Side-chain swaps in a nanobody against a bacterial four-helix bundle protein

The target is a bacterial four-helix bundle protein, or possibly one domain of it.

Target sequence: MPGNAVLYKSFQFAVRIVKLSQHLVKNKKEFVLSKQLLRSGTSIGANVNEAQSAQSHADFIAKMAIASKEARETHYWLLLLCETDYLNSNDSHVLSLLEQSEELIKLIVAIVKSAQQNQTK

The site covers a helical stretch carrying the target's H75, L79 and E83, a loop with D85, S89 and N90, and a following helix running from S92 to K106. It combines a hydrophobic patch (L79, L95, L98) with acidic neighbours such as E99 and E102. The binder is a nanobody of 117 residues, numbered sequentially rather than by an antibody scheme.

Starting binder: QVQLQESGGGLVQPGGSLRLSCAASGFAVGSYFMRWYRQAPGEEREFVAFITSILGSTNYADSVKGRFTISRDNGKNTLYLQMNSLKPEDTAVYFCVAILDDGKKSWGQGTQVTVSS

A model of the two together, with the target as the first chain:
């Protein structure tokens, strides 16, 4: 995936979310929140990928905004799983996922702001 | 150069309160995950609380939930830990930690909290 950090990072994050969802199902017998986490966590990259083929400037902004919302939702599920002891907040892998979800939010927000400024010109 | 300096520790009676401060330099506290850890004599370092960078989400160890509050003041570039309803079990050296871009931790030197009956 040439030259697009958010596309690459969102895909790598999705891979990690899939593996975490599998762990929750198999090892923690958590079948409900794991599904929500999987859906939101993989939707980030899916929307970033769709934005690469957006048909208009407004369509690009809309798809990237959805990706941002999905990243915020994924962050929420991770914290909820920590609060309910399905995940350990002291676990370096869990903390790394929280960090990556926020990194994605930061990148996407910056991209949307830049795109919006160009739209008004 | 990243530096963290804790302060506000001391001797307090059970049921009392303290507010710890962690003054940061070389980076903005609002830009990184910040954590508090503690270490009692002869024990391993124990997670206490974290606050995330962008969303400011917080999480606490079960042993401190409802009694401790992590916060930050970006204007003063300072992380705080408000500790209420202190117990003898809270006696420890408290450390603030920043999680840097490469995932490495930057530790403060610690501040002693002693809760004595």
């Amino acid at each position: 995936m040439p030259g697009n950090a958010v596309l690459y990072k969102s895909f790598q994050f999705a891979v990690r979310i899939v593996k975490l969802s599998q762990h929750l199902v198999k090892n923690k017998k958590e079948f409900v929140l794991s599904k929500q986490l999987l859906r939101s966590g993989t939707s980030i990259g899916a929307n970033v990928n769709e934005a690469q083929s957006a048909q208009s400037h407004a369509d690009f902004i809309a798809k990237m905004a959805i990706a941002s919302k999905e990243a915020r939702e994924t962050h929420y599920w991770l914290l909820l799983l920590c609060e309910t002891d399905y995940l350990n907040s002291n676990d370096s892998h869990v903390l790394s996922l929280l960090e990556q979800s926020e990194e994605l939010i930061k990148l996407i927000v910056a991209i949307v702001k830049s795109a919006q400024q160009n739209q008004t010109k | 150069q990243v530096q963290l300096q804790e302060s506000g520790g001391g001797l307090v009676q059970p049921g009392g309160s303290l507010r710890l401060s962690c003054a940061a330099s070389g980076f903005a506290v609002g830009s990184y995950f910040m954590r508090w850890y503690r270490q009692a004599p002869g024990e391993e370092r124990e997670f206490v609380a974290f606050i995330t960078s962008i969303l400011g989400s917080t999480n606490y160890a079960d042993s401190v939930k409802g009694r401790f509050t992590i916060s930050r003041d970006n204007g003063k570039n300072t992380l705080y830990l408000q500790m209420n309803s202190l117990k003898p079990e809270d006696t420890a050296v408290y450390f603030c930690v920043a999680i840097l871009d490469d995932g490495k931790k930057s530790w403060g030197q610690g501040t002693q909290v002693t809760v004595s009956s």

All structures and binding effects described here are computed, with none measured. Each variant is made from and compared with the parent, the best design up to that point. Swaps are always in the binder.

Variant 1. I54->T and S57->R, both in CDR2, are together expected to hurt. In the parent, I54 rests against the target's E102 and K106 and hydrogen-bonds to E102 through its backbone, while S57 bonds to the target's H75 and leans on L79. The variant has no reliable docking. Threonine offers less hydrophobic surface and arginine needs much more room than serine, so either could be responsible.

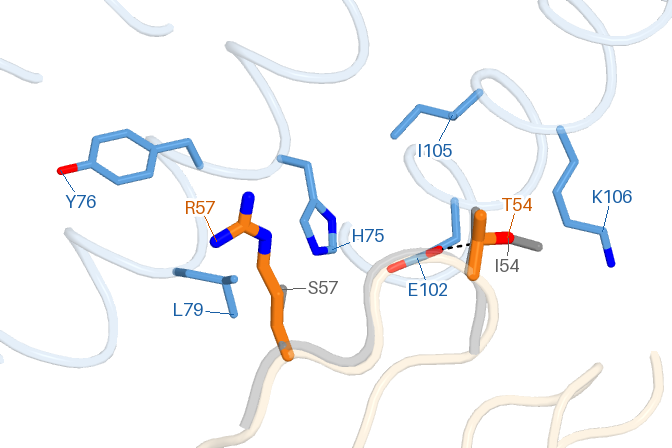
I54->T and S57->R near the target's H75, L79, E102 and K106, with old side chains gray, new ones orange and target residues blue. Throughout, dashed lines are the polar contacts of just the one model drawn; some don't hold up in repeat predictions, and the text doesn't count them.

Variant 2. F50->H in CDR2 gives a predicted loss. F50 lies against the target's L79, L95 and L98, and with histidine the binder's placement becomes uncertain. A smaller, polar ring is probably a poor partner for this leucine patch.

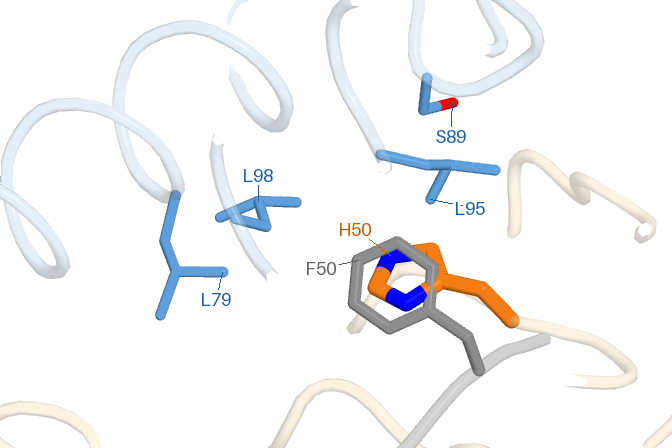
F50->H with the target's L79, S89, L95 and L98.

Variant 3. Pairing R35->N in CDR1 with S57->D in CDR2 is expected to hurt. R35 reaches the target's L95, which the much shorter asparagine may fail to do, and aspartate puts a charge where serine meets the target's H75 and L79. No dependable complex emerges, and the two effects cannot be separated.

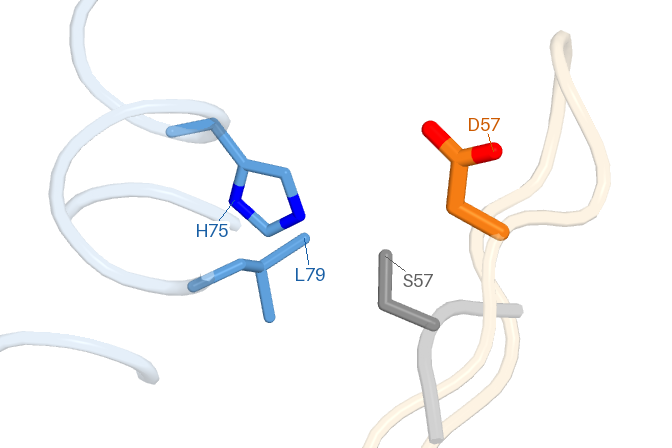
S57->D beside the target's H75 and L79.

Variant 4. S53->L in CDR2 brings a predicted loss. S53 hydrogen-bonds to the target's E102 through both backbone and side chain. Leucine has no hydroxyl and brings hydrophobic bulk up to a carboxylate, which plausibly explains why the variant cannot be placed with confidence.

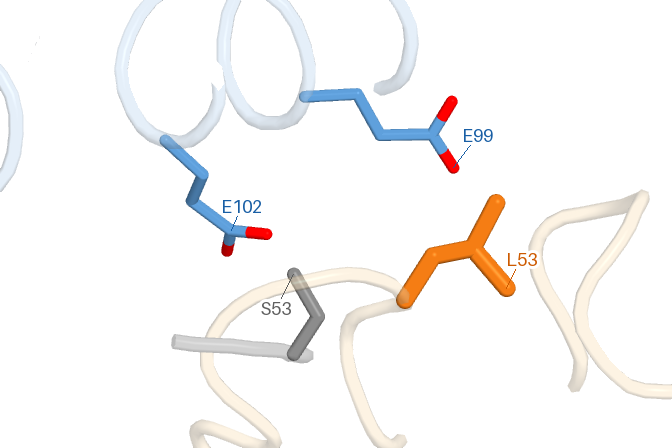
S53->L near the target's E99 and E102.

Variant 5. F33->M in CDR1, combined with S53->L, is expected to hurt. The F33 ring spreads over the target's L98, E99 and E102, and methionine trades that flat surface for a flexible chain. The docking is unresolved, but S53->L does that on its own, so little can be concluded about methionine.

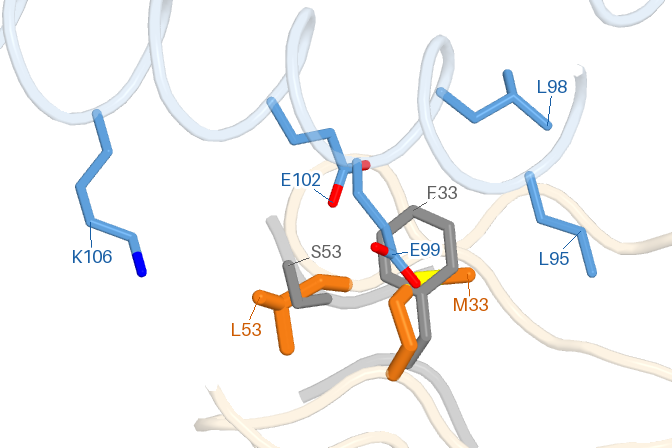
F33->M and S53->L, laid onto the parent's pose, near the target's L98, E99 and E102.

Variant 6. I54->L in CDR2 yields a predicted gain. L54 keeps the backbone hydrogen bond to the target's E102 and the contacts with E102 and K106, and now also reaches I105. Leucine branches one carbon farther from the backbone than isoleucine, which seems to fit this end of the helix better. This variant becomes the parent.

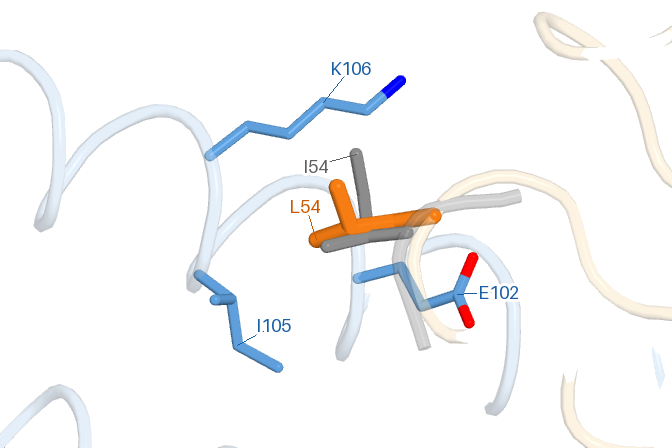
I54->L with the target's E102, I105 and K106.

Variant 7. F33->R in CDR1 and F50->Y in CDR2 produce a large predicted loss. In the parent, F33 covers the target's L98, E99 and E102, and F50 meets L79, S89 and L95. The variant finds no trustworthy position. Arginine might pair with the glutamates, but both swaps bring polar groups toward leucines, a possible cost that cannot be assigned to either alone.

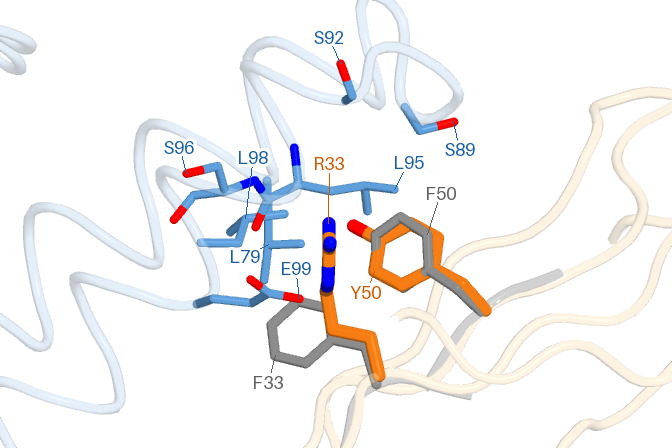
F33->R and F50->Y, laid onto the parent's pose, near the target's L79, L95, L98 and E99.

Variant 8. G56->I in CDR2 is expected to hurt badly. G56 only grazes the target's E102, so lost contact hardly explains why the docking becomes unreliable. Glycine allows backbone angles that a branched residue resists, and the swap may distort the loop that presents the binder's S53, L54 and L55.

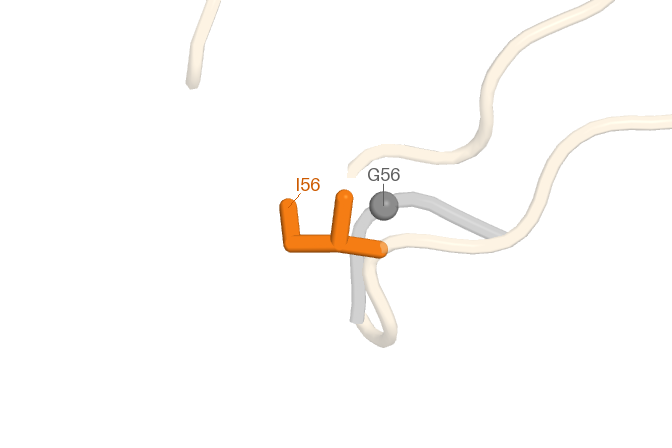
G56->I laid onto the parent's pose, with no target residue close enough to draw.

Variant 9. D101->E and D102->G, both in CDR3, are expected to help. Neither position touches the target consistently before or after, and the binder's F50 loses its contact with the target's L95, so the contacts do not explain the gain. Shedding a negative charge near an acidic surface, or loosening the loop, might contribute. Both swaps are carried forward.

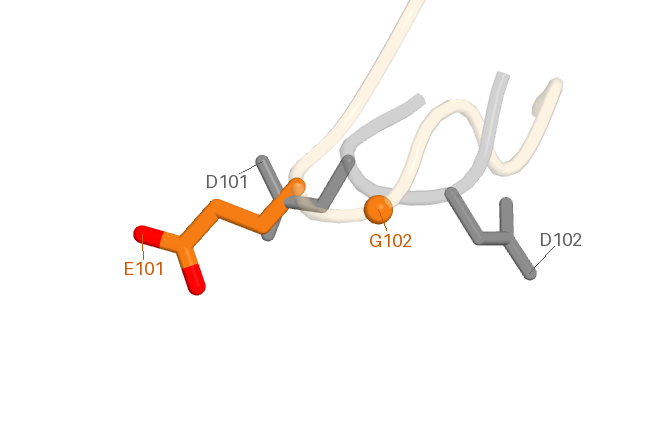
D101->E and D102->G, with no target residue close enough to draw.

Variant 10. With L100->D in CDR3, the predicted loss is large. L100 has no lasting target contact, whereas D100 just brushes the target's E99. The binder's F50 regains its contact with the target's L95, yet this does not compensate. Repulsion between the carboxylates is one possible cause, and another is that leucine supports the shape of CDR3.

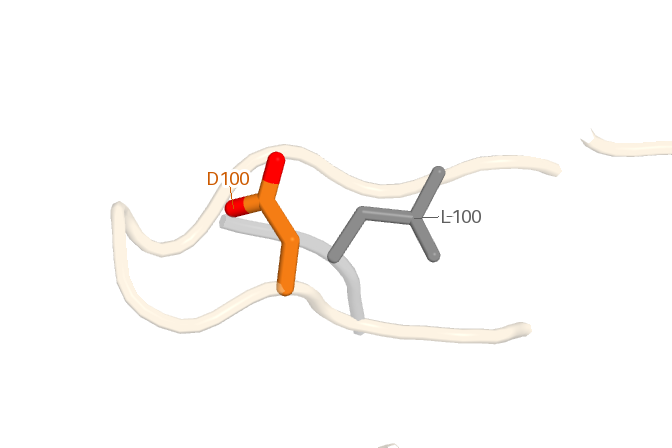
L100->D, with no target residue near enough to be shown.

Variant 11. A28->T in CDR1 together with L100->D is expected to hurt greatly. Neither original residue holds a contact with the target, and the variant's binding mode is uncertain. L100->D alone already gives a large predicted loss, so the result says little about T28.

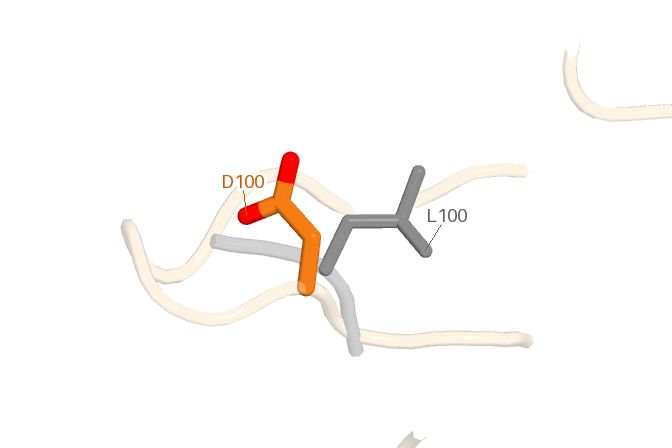
L100->D laid onto the parent's pose, with no target residue within drawing range.

Variant 12. A28->T in CDR1 with G103->R in CDR3 gives a predicted gain. Position 28 stays clear of the target, while R103 reaches the target's S96, which glycine does not. In the binder's framework, Y37 gains packing against the target's N90, and F47 against S89. The added reach and positive charge make arginine a plausible contributor, though neither swap is isolated. Both enter the parent.

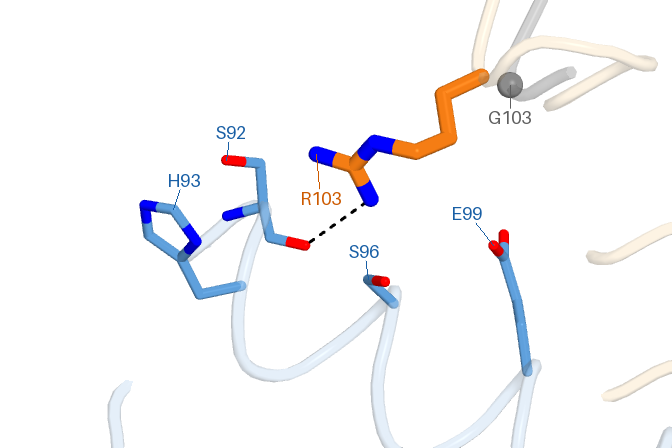
G103->R near the target's S92, H93, S96 and E99.

Variant 13. R35->L in CDR1 and S57->R in CDR2 lead to a large predicted loss. In this parent, R35 hydrogen-bonds to the target's N90 and the backbone of S89 while lying against L95, and S57 touches L79. The variant has no credible docking. Leucine cannot make those hydrogen bonds, and arginine may crowd position 57.

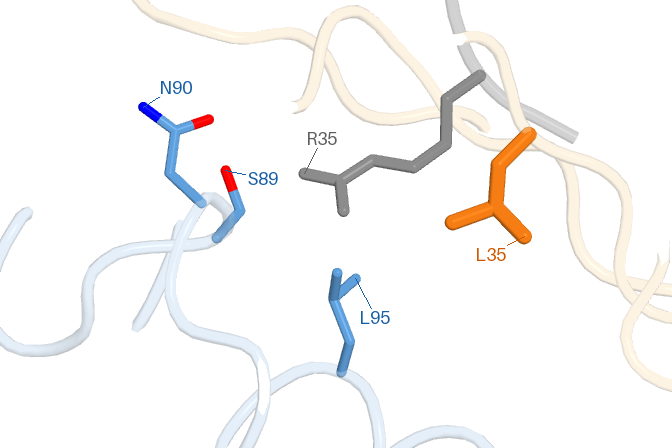
R35->L with the target's S89, N90 and L95.

Variant 14. G56->I in CDR2, now on the updated parent, is expected to hurt severely. G56 again makes only glancing contact with the target's E102, and isoleucine again leaves the complex ill-defined. The repeat on a different background supports a structural role for this glycine.

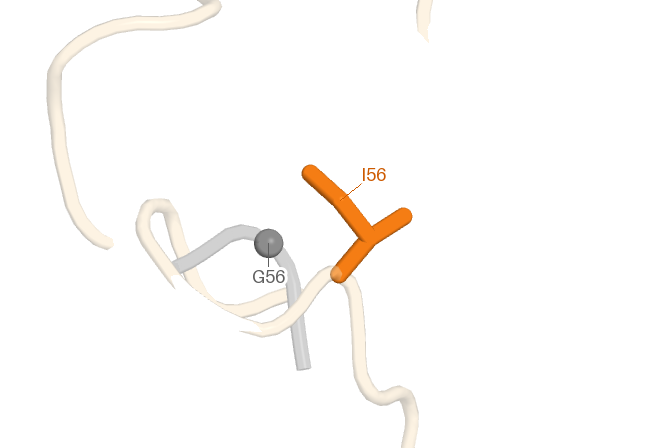
G56->I, with no target residue close enough to draw.

Variant 15. For R35->E in CDR1, the result is a large predicted loss. R35 donates hydrogen bonds to the target's S89 backbone and N90 and lies along L95. Glutamate is shorter, oppositely charged and unable to donate these bonds, any of which could explain why the binder no longer settles convincingly.

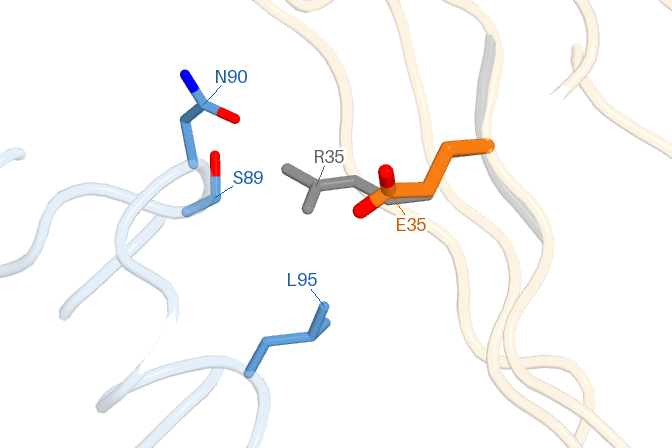
R35->E, laid onto the parent's pose, near the target's S89, N90 and L95.

Variant 16. G56->L and S57->D, neighbours in CDR2, are expected to hurt substantially. G56 skims the target's E102 and S57 rests on L79, while the variant's placement is too uncertain to read. Losing glycine could be enough, as the isoleucine variants suggest, and a carboxylate beside L79 may add to the cost.

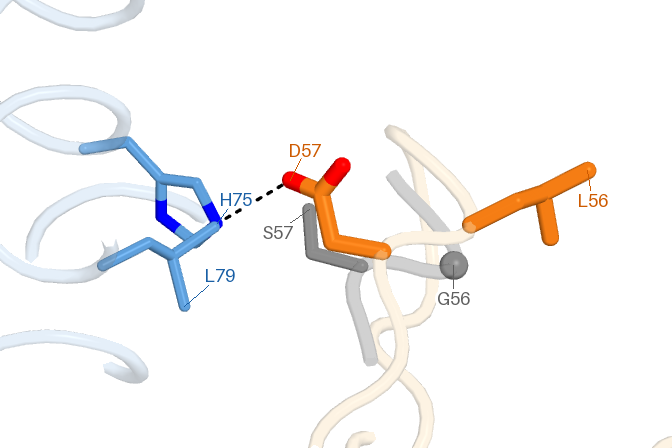
G56->L and S57->D near the target's H75 and L79.

Variant 17. R35->K in CDR1 and K104->E in CDR3 deliver a large predicted gain. K35 keeps the hydrogen bond to the target's N90 and the contact with L95 but gives up the bond to the S89 backbone. Position 104 stays off the target. Elsewhere, the binder's F47 loses contact with the target's S89, its S53 regains a side-chain bond to the target's E102, and the backbones of its E101 and G102 now bond to the target's E99. The slimmer lysine may let the binder settle closer, or E104 may reshape CDR3, and the credit cannot be divided. The parent takes both swaps.

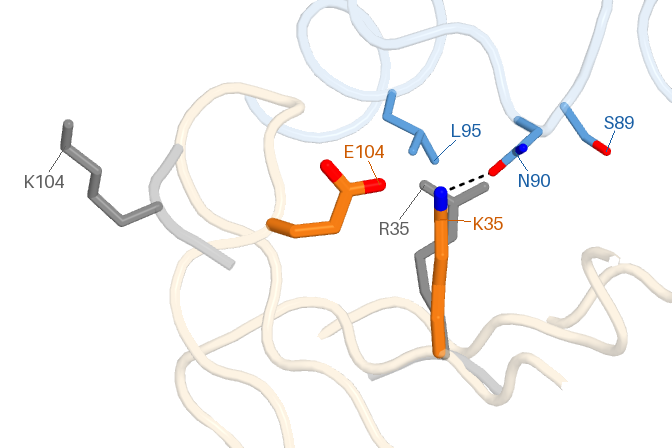
R35->K and K104->E, with the target's S89, N90 and L95.

Variant 18. E101->D and G102->D, which restore the starting residues at these CDR3 positions, cause a large predicted loss. Both positions lose their backbone hydrogen bonds to the target's E99 and make no lasting contact in their place. Aspartates may be repelled by E99, or the loop may need glycine to turn its backbone toward it.

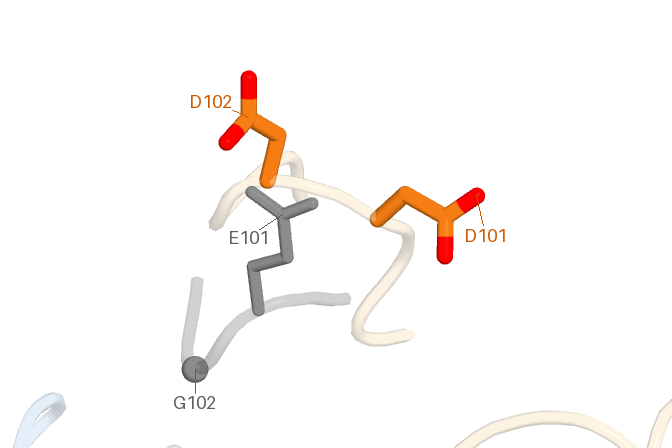
E101->D and G102->D, with the parent laid onto the new pose and no target residue close enough to draw.

Variant 19. R103->K in CDR3 is expected to make essentially no difference. By now R103 only brushes the target's S92, and lysine does the same. Two long, positive side chains appear interchangeable at this peripheral spot, and the parent keeps arginine.

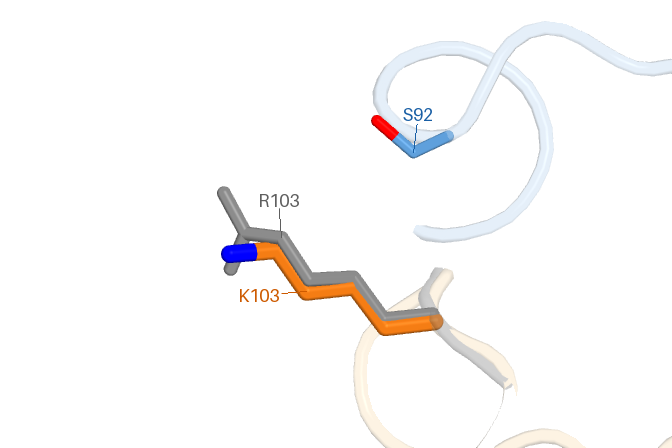
R103->K beside the target's S92.

The best design overall is variant 17, which carries A28->T, R35->K, I54->L, D101->E, D102->G, G103->R and K104->E. It shows a large predicted gain over the start, and its interface is modelled with confidence.

Final binder: QVQLQESGGGLVQPGGSLRLSCAASGFTVGSYFMKWYRQAPGEEREFVAFITSLLGSTNYADSVKGRFTISRDNGKNTLYLQMNSLKPEDTAVYFCVAILEGREKSWGQGTQVTVSS

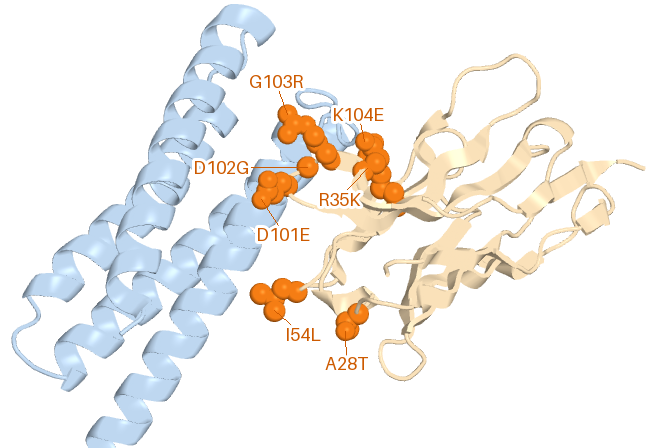
The whole final complex, with the target pale blue, the binder pale orange and side chains that differ from the start as orange spheres.

The predictions favor a binder that covers the target's leucine patch and surrounds it with hydrogen bonds. F50 sits over the target's L79, L95 and L98, and F33 over L98, E99 and E102, with the case for phenylalanine clearest at 50. The target's E102 anchors CDR2, bonding to the side chains of T52 and S53 and the backbone from 53 to 55. That loop is best served by a small hydroxyl at 53, leucine at 54 to reach the target's I105, and glycine at 56. Serine at 57 fits the target's H75 and L79, although its replacements appear only alongside other swaps.

Position 35 appears to need a long, positive hydrogen-bond donor that spans the target's L95 and N90, with lysine in the best design. In CDR3, E101 with G102 lets the backbone engage the target's E99, while 103 accepts arginine or lysine. The binder's Y37, F47 and N59 hold the target's S89 and N90 loop, and its K65 forms a salt bridge with the target's E83. These positions are untested, as is the binder's D62, which sits near the like-charged D85 of the target.

The predictions disfavor histidine at 50, leucine at 53, bulk at 56, glutamate at 35, aspartate at 100, and paired aspartates at 101 and 102.